Nanobody design against a YraN family protein

A binder for this site on the YraN family protein from Levyella has to cover an exposed, largely hydrophobic helix face while also meeting the polar side chains and backbone groups of the loops and strand beside it. Burying the helix is favorable, but covering a polar group without offering it a partner carries a cost. All structures here were modelled, and every statement about binding is a prediction drawn from those models, not a measurement.

Target sequence: MSTTLQGRNAEQAVAALYQEHGYQILEHNFRSRHGEIDIIAARGQTLHFIEVKARTNKRYAYPQEAVCAWKRRRLSLTALYYLVRHPYLPYAVYLFDVAEVYLQQRRIRVLQNAFPMESSRWMS

Starting nanobody: QVQLQESGGGLVQAGGSLRLSCAASGRTFSIDAMGWFRKAPGKEREFVAAIALPFNFTYYADSVKGRFAFSRDNAKNTVYLQMNSLKPEDTAVYYCVALVFRPLSRGAYLLYRYWGQGTQVTVSS

Predicted complex (target, then binder):
């Protein structure tokens, strides 16, 4: 209960922050069998797939942590599914963002365009 | 650039099976994802299935889950849609679609979205 509520609060805060900066929120919690994208938002010609990380440590500043390779792969696969499923989206550029929410400090740190989409190699 | 050619459509009785093929030719780019859509008369084009090609992860619309299976033959640059337990409401023109991205150092840029010409599937009672 409390962990799920904290997670929903963090995602809501990130979505509000993006909206304040002119983004339209297209999806919350877009799921596939292989992963989940917390928020999908767009502005202009760019669509963002947003991973929200909530942090609760009051003793130490957690080291800044990149999204691990396994999670980046899952996000990429889920993003590709979203794009195939919605073939009429008008956006040209697709970015992956990480939003870190520090619950004790009530602070959000956003790293836009944090990592590349994992691409296939088609050897022909 | 890339051309997609669907095949394998036709007339089949309800409860029967068909296998659709989508062959990609003329490629100078990697294809990152492919999908199947269908358009029935009087209805909007609807999503049927998708595959993320790097790892053959598949996704299905609820209406076809458990009846349709998406697969790939790497040696022939071809994807397949196996359609089992067909129903009259599956009658439609089926289209394949392919997405090609230019990888960036971060993120991705959508270079191309290719559509095939479609293949007719008709399921009779």
């Amino acid at each position: 209960m409390s962990t799920t509520l904290q997670g929903r609060n963090a995602e809501q805060a990130v979505a509000a922050l993006y909206q304040e900066h002119g983004y339209q929120i297209l999806e919350h919690n877009f799921r596939s069998r292989h992963g989940e994208i917390d928020i999908i938002a767009a502005r202009g010609q760019t669509l963002h797939f947003i991973e929200v990380k909530a942090r609760t440590n009051k003793r130490y500043a957690y080291p800044q942590e990149a999204v691990c390779a396994w999670k980046r792969r899952r996000l990429s696969l889920t993003a590709l599914y979203y794009l195939v499923r919605h073939p009429y989206l008008p956006y040209a550029v697709y970015l992956f963002d990480v939003a870190e929410v520090y619950l004790q400090q009530r602070r959000i740190r956003v790293l836009q365009n944090a990592f590349p989409m994992e691409s296939s190699r088609w050897m022909s | 650039q890339v051309q997609l050619q669907e095949s394998g459509g036709g007339l089949v009785q309800a409860g029967g099976s068909l296998r659709l093929s989508c062959a990609a030719s003329g490629r100078t780019f990697s294809i990152d994802a492919m999908g199947w859509f269908r358009k029935a008369p009087g209805k909007e084009r609807e999503f049927v299935a998708a595959i993320a090609l790097p790892f053959n992860f598949t996704y299905y619309a609820d209406s076809v889950k458990g009846r349709f299976a998406f697969s790939r033959d790497n040696a022939k640059n071809t994807v397949y849609l196996q359609m089992n337990s067909l129903k009259p409401e599956d009658t439609a023109v089926y289209y394949c679609v392919a997405l090609v991205f230019r990888p960036l150092s971060r993120g991705a840029y959508l270079l191309y979205r290719y559509w095939g010409q479609g293949t007719q599937v008709t399921v009779s009672s």

Residues are numbered sequentially along each chain, not by an antibody scheme. Edits always refer to the binder, and each round was made on the current lead and compared with it.

Round 1 introduced Ser30Arg/Tyr109Arg, and predicted binding remained comparable. In CDR1, Ser30 had hydrogen-bonded to the backbone of target Ser120 and rested against target Arg121; arginine touched both but lost the bond. In CDR3, Tyr109 had lain against target Ala92 and Val93, which its replacement only grazed. The starting design remained the current lead.

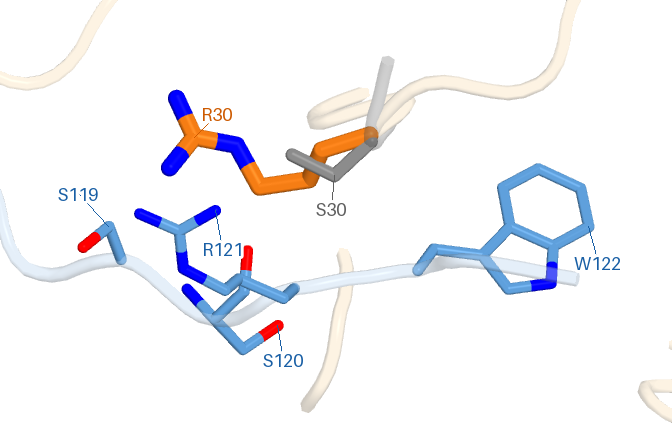
Ser30Arg beside target Ser119 through Trp122, with the old side chain in gray, the new one in orange and target residues in blue. Throughout, dashed lines are the polar contacts of just the one model drawn; the text goes by what most predictions agree on, which may be fewer bonds.

Round 2 tested Thr58Ser in CDR2, with essentially no change in computed affinity. The backbone of Thr58 had hydrogen-bonded to target Arg33, whereas serine made only marginal contact. Elsewhere, binder Phe55 reached target Ser76 and binder Ser30 left target Arg121. These small shifts may have offset one another, and the edit was dropped.

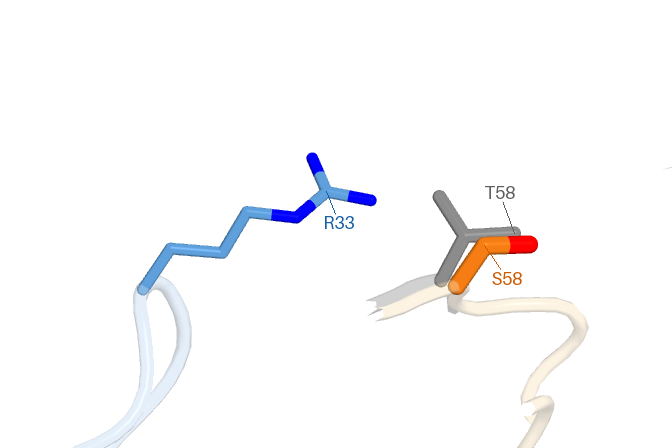
Thr58Ser beside target Arg33.

In round 3, the affinity predicted for Asp32Gln/Pro54Asn/Arg113Tyr exceeded that of the current lead. In CDR3, Arg113 had touched target Pro87 and hydrogen-bonded to its backbone. Tyrosine still covered the proline, but also lay against target Leu83 and bonded to that residue's backbone instead. A ring with a hydroxyl plausibly suits this helix end, where nonpolar side chains adjoin an available carbonyl. In CDR1, Gln32 lost the aspartate's bond to the backbone of target Ser120, while Asn54 in CDR2 added target Ser119 to the proline's contact with Ser120. No edit could be credited alone, and all three were carried forward.

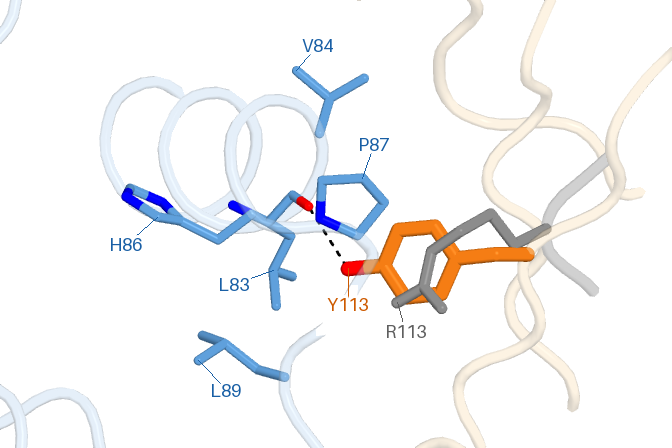
Arg113Tyr among target Leu83, Val84, His86, Pro87 and Leu89.

Round 4 made Gly107Met in CDR3, and modelled affinity was similar to the current lead's. Methionine settled against target Asn113, Phe115 and Pro116, which glycine had merely brushed. However, binder Arg106 lost its backbone hydrogen bond to target Asn113, and binder Asn74 left target Trp122, perhaps cancelling the benefit. The edit was not kept.

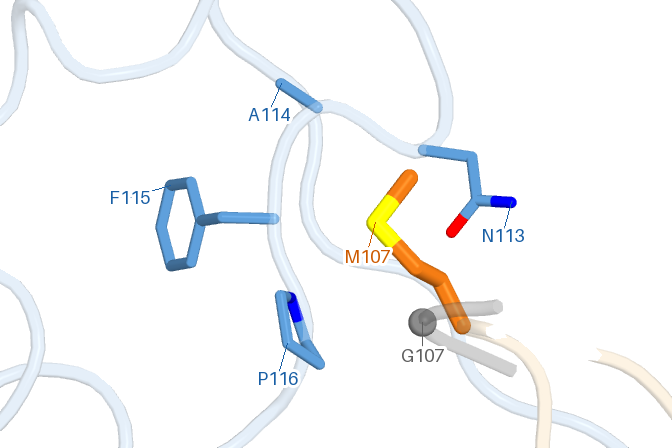
Gly107Met beside target Asn113, Ala114, Phe115 and Pro116.

After Phe29Ser/Phe57Ala/Leu111Arg in round 5, expected binding stayed comparable. Binder position 29 in CDR1 hardly met the target in either form, and shortening Phe57 in CDR2 kept the contact with target His34 but lost Leu77. In CDR3, Arg111 preserved the leucine's contact with target Leu83 and its backbone pairing with Ala92. It gave up packing against target Ala92 and Tyr94 but added hydrogen bonds to the backbones of Leu89 and Tyr91. Losses may have masked a gain, and the set was discarded.

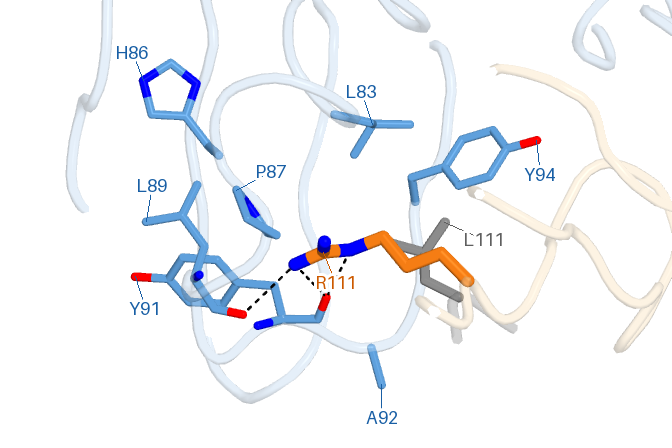
Leu111Arg among target Leu83, His86, Pro87, Leu89, Tyr91, Ala92 and Tyr94.

Round 6 combined Phe29Ser/Phe101Leu/Arg106Gly and gave no appreciable change in predicted affinity. In CDR3, Phe101 had spanned target Leu80, Leu83, Tyr94 and Met117; leucine reached only the last two. Gly106 retained the hydrogen bond to target Asn113, which came from the binder's backbone, and binder Ser29 remained peripheral. The large side chains appeared dispensable in this combination, but the current lead stood.

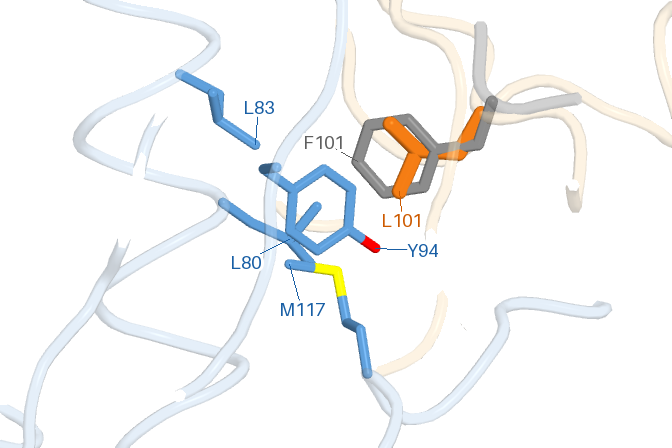
Phe101Leu near target Leu80, Leu83, Tyr94 and Met117.

In round 7, Ala52Leu in CDR2 raised computed affinity above that of the current lead. Alanine had scarcely reached target Leu77 and Leu80, whereas leucine nestled against both, probably filling a hydrophobic gap over the helix. Binder Tyr59 also gained contact with target Arg33, and binder Val79 with target Trp122. The edit was adopted.

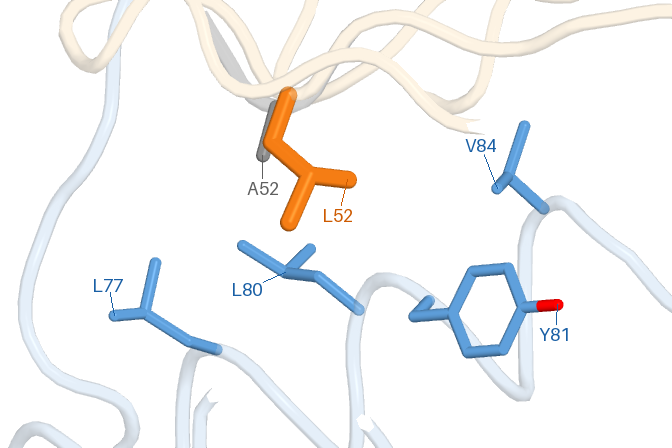
Ala52Leu facing target Leu77, Leu80, Tyr81 and Val84.

Round 8 paired Ala33Val/Leu52Phe, and predicted affinity was lower. Val33 in CDR1 added target Leu80 to the alanine's contact with Val84, while Phe52 extended the leucine's reach to target Tyr81 and Val84. Meanwhile, binder Gln32 lost its contact and backbone hydrogen bond with target Ser120, present in the current lead's model, and framework Phe37 left target Arg85. Two larger side chains on the same patch may have crowded it. Both were rejected.

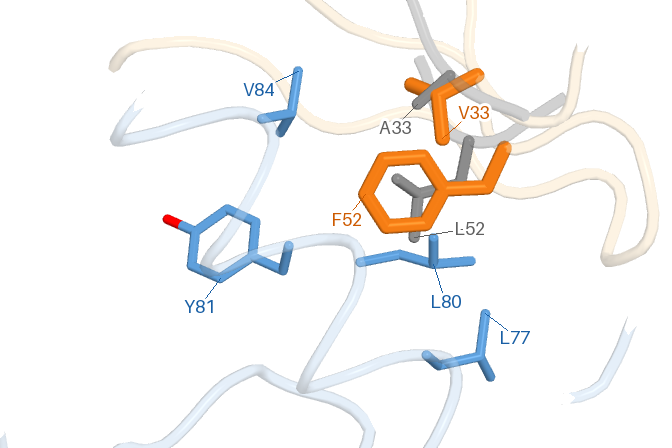
Leu52Phe and Ala33Val facing target Leu77, Leu80, Tyr81 and Val84.

With Ser30Asn in round 9, modelled binding remained comparable. Neither side chain at this CDR1 position made a steady contact with the target, so the exchange presumably had little to act on. Serine stayed.

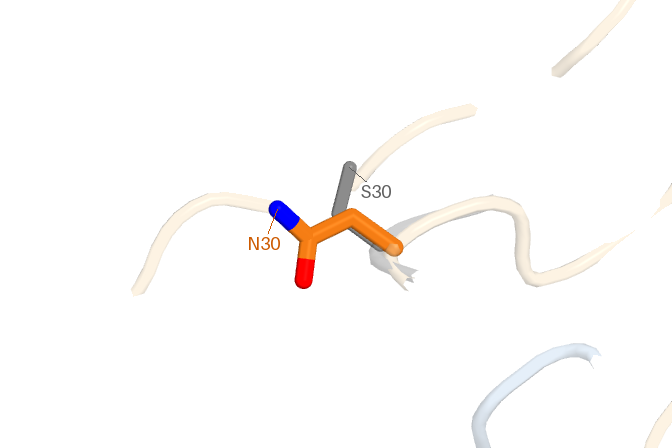
Ser30Asn, with no target residue close enough to be drawn.

Round 10 tested Gly107Tyr/Leu111Arg and produced a gain in predicted affinity. Tyr107 covered target Asn113 through Pro116, a stretch glycine had only skimmed. Arg111 kept the leucine's contact with target Leu83 and backbone pairing with Ala92, and added packing against Ala92 and Tyr94 along with hydrogen bonds to the Leu89 and Tyr91 backbones. Arginine can lay its hydrocarbon stem on nonpolar groups while its tip donates to loop carbonyls. Binder Ala108 also gained contact with target Leu95 and a backbone bond to target Asn113, as binder Arg106 lost its own. Neither edit was isolated, and both entered the current lead.

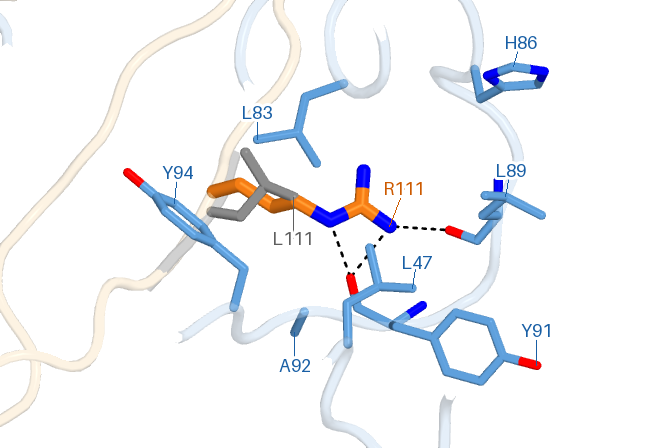
Leu111Arg among target Leu47, Leu83, His86, Leu89, Tyr91, Ala92 and Tyr94.

Round 11 tried Leu52Phe alone, and its expected affinity roughly equalled the current lead's. The ring kept target Leu80 and Tyr81 and traded Leu77 for Val84, while binder Ala33 lost Val84 and binder Gln32 lost its bond to target Ser120. This suggested that the loss in round 8 came from Val33 or from the pairing, although the background had since changed. Leucine was retained.

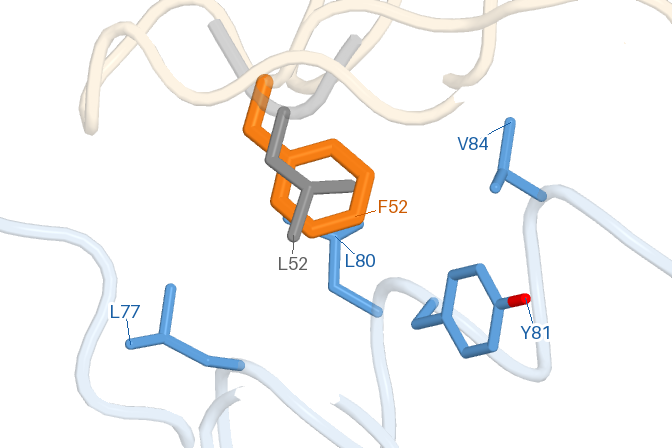
Leu52Phe facing target Leu77, Leu80, Tyr81 and Val84.

Round 12 made Tyr113Trp, and predicted affinity was far lower. Tryptophan still touched target Leu83 and Pro87 and added Val84, but the hydrogen bond to the Leu83 backbone disappeared. Binder Leu99 lost target Leu83, binder Ala33 lost target Val84, and binder Tyr59 lost target Ser32. The likely explanation was that the larger ring both lacked the well-placed hydroxyl and disturbed its neighbors. Tyrosine stayed.

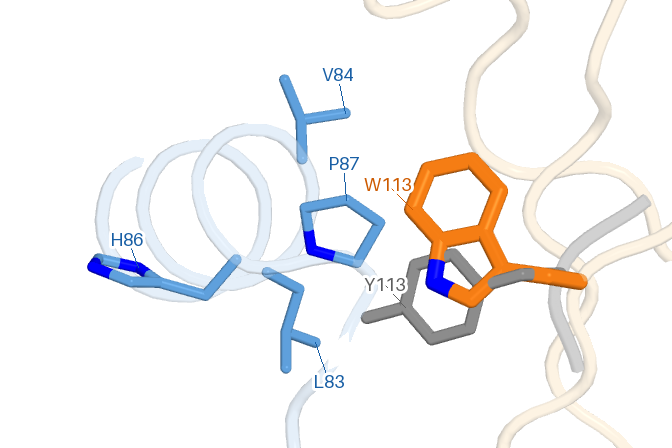
Tyr113Trp beside target Leu83, Val84, His86 and Pro87.

After Tyr107Asn in round 13, computed binding remained comparable. Asparagine lost target Ala114 but still met Asn113, Phe115 and Pro116, and it added a hydrogen bond to the backbone of target Asn113. An aromatic ring therefore seemed unnecessary here, though the current lead kept it.

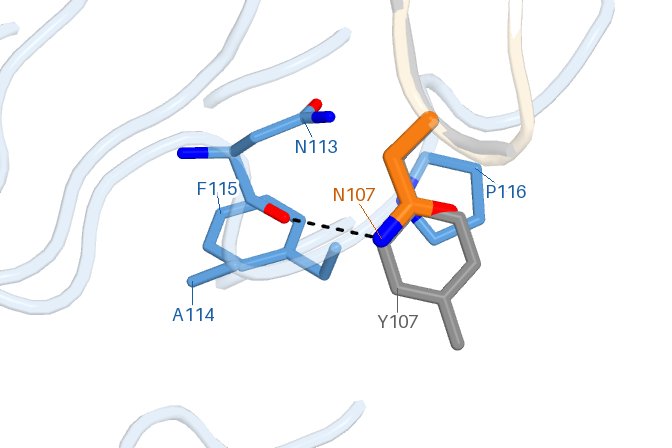
Tyr107Asn beside target Asn113, Ala114, Phe115 and Pro116.

Round 14 tested Tyr59Leu in CDR2, with a loss in predicted affinity. Tyrosine had bridged target Ser32, Arg33, His34 and Tyr81 and hydrogen-bonded to His34; leucine touched only Tyr81. Binder Thr58 also lost its backbone bond to target Arg33, and binder Ala33 and Phe37 lost helix contacts, although binder Phe55 gained some. This polar loop apparently needed tyrosine's reach and hydroxyl, and the edit was dropped.

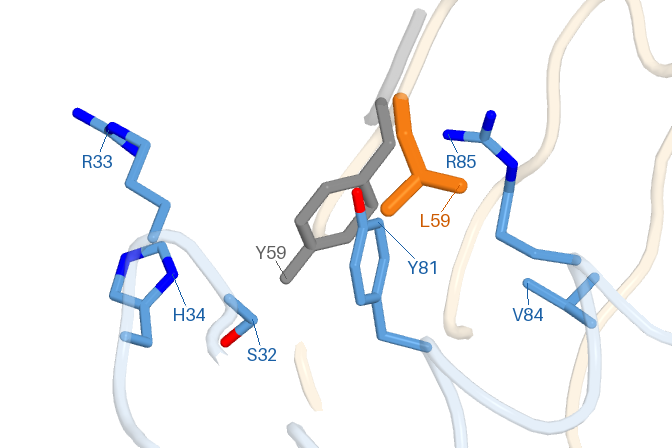
Tyr59Leu near target Ser32, Arg33, His34, Tyr81, Val84 and Arg85.

In round 15, the modelled affinity of Leu53Val/Asn54Ser/Phe55Tyr about matched that of the current lead. All three CDR2 positions kept their partners on the target: Trp122 for position 53, Ser120 for 54, and Arg73 and Leu77 for 55. Tyr55 added a hydrogen bond to target Arg73, which may have been worth little in competition with water. None was kept.

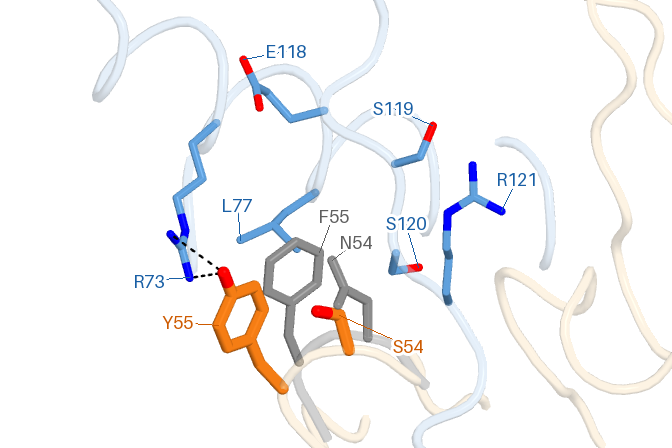
Phe55Tyr and Asn54Ser near target Arg73, Leu77 and Glu118 through Arg121.

Round 16 made Phe101Val, and predicted affinity was higher. Valine touched only target Tyr94, giving up Leu80, Leu83 and Met117. Binder Gln32 also lost its bond to target Ser120, binder Met34 left target Trp122, and binder Tyr59 left target Arg33. The contacts did not explain the gain. A beta-branched residue might have favored the shape of CDR3, which would fit the lack of benefit from the leucine-containing set in round 6. The edit was adopted.

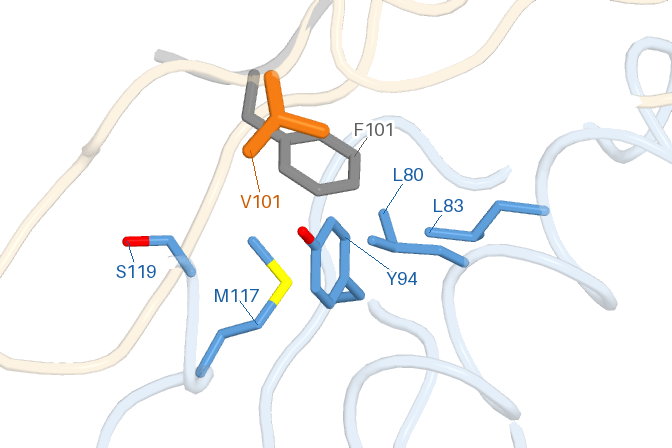
Phe101Val near target Leu80, Leu83, Tyr94, Met117 and Ser119.

The best design overall carried Asp32Gln/Ala52Leu/Pro54Asn/Phe101Val/Gly107Tyr/Leu111Arg/Arg113Tyr. It was predicted to bind far better than the starting nanobody, and its interface was modelled with confidence.

Final sequence: QVQLQESGGGLVQAGGSLRLSCAASGRTFSIQAMGWFRKAPGKEREFVAAILLNFNFTYYADSVKGRFAFSRDNAKNTVYLQMNSLKPEDTAVYYCVALVVRPLSRYAYLRYYYWGQGTQVTVSS

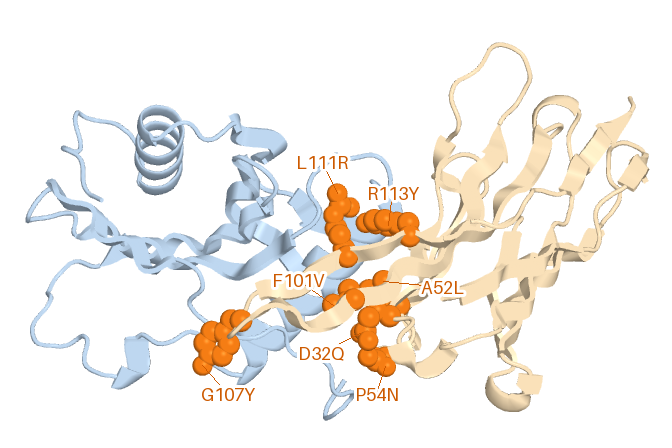
The final complex, with the target in pale blue, the binder in pale orange and side chains that differ from the start as orange spheres.

Taken together, the predictions favored a well-fitted hydrophobic cover for the target helix from Leu77 to Val84, with hydrogen bonds at its edges. On the binder, that meant leucine at 52, where phenylalanine added nothing, supported by Ala33, Ala50, Phe55, Phe57 and Leu99. Tyrosine was favored at binder position 59, to bridge target His34 and Tyr81, and at 113, to cover target Pro87 and bond to the Leu83 backbone. Framework Phe37, Arg45, Phe47 and Trp115 covered target Arg85, Pro87 and Tyr88.

In CDR3, the preferred design paired its backbone with target Ala92 and Tyr94, placed a compact valine at 101, and used Arg111 to reach the backbones of target His86, Leu89 and Tyr91, though the arginine helped only in a joint edit. Binder position 107 accepted varied side chains, and position 30 offered little. The models argued against tryptophan at 113, leucine at 59, and enlarging 33 and 52 together, and they did not reliably reward a side chain simply for touching more of the target.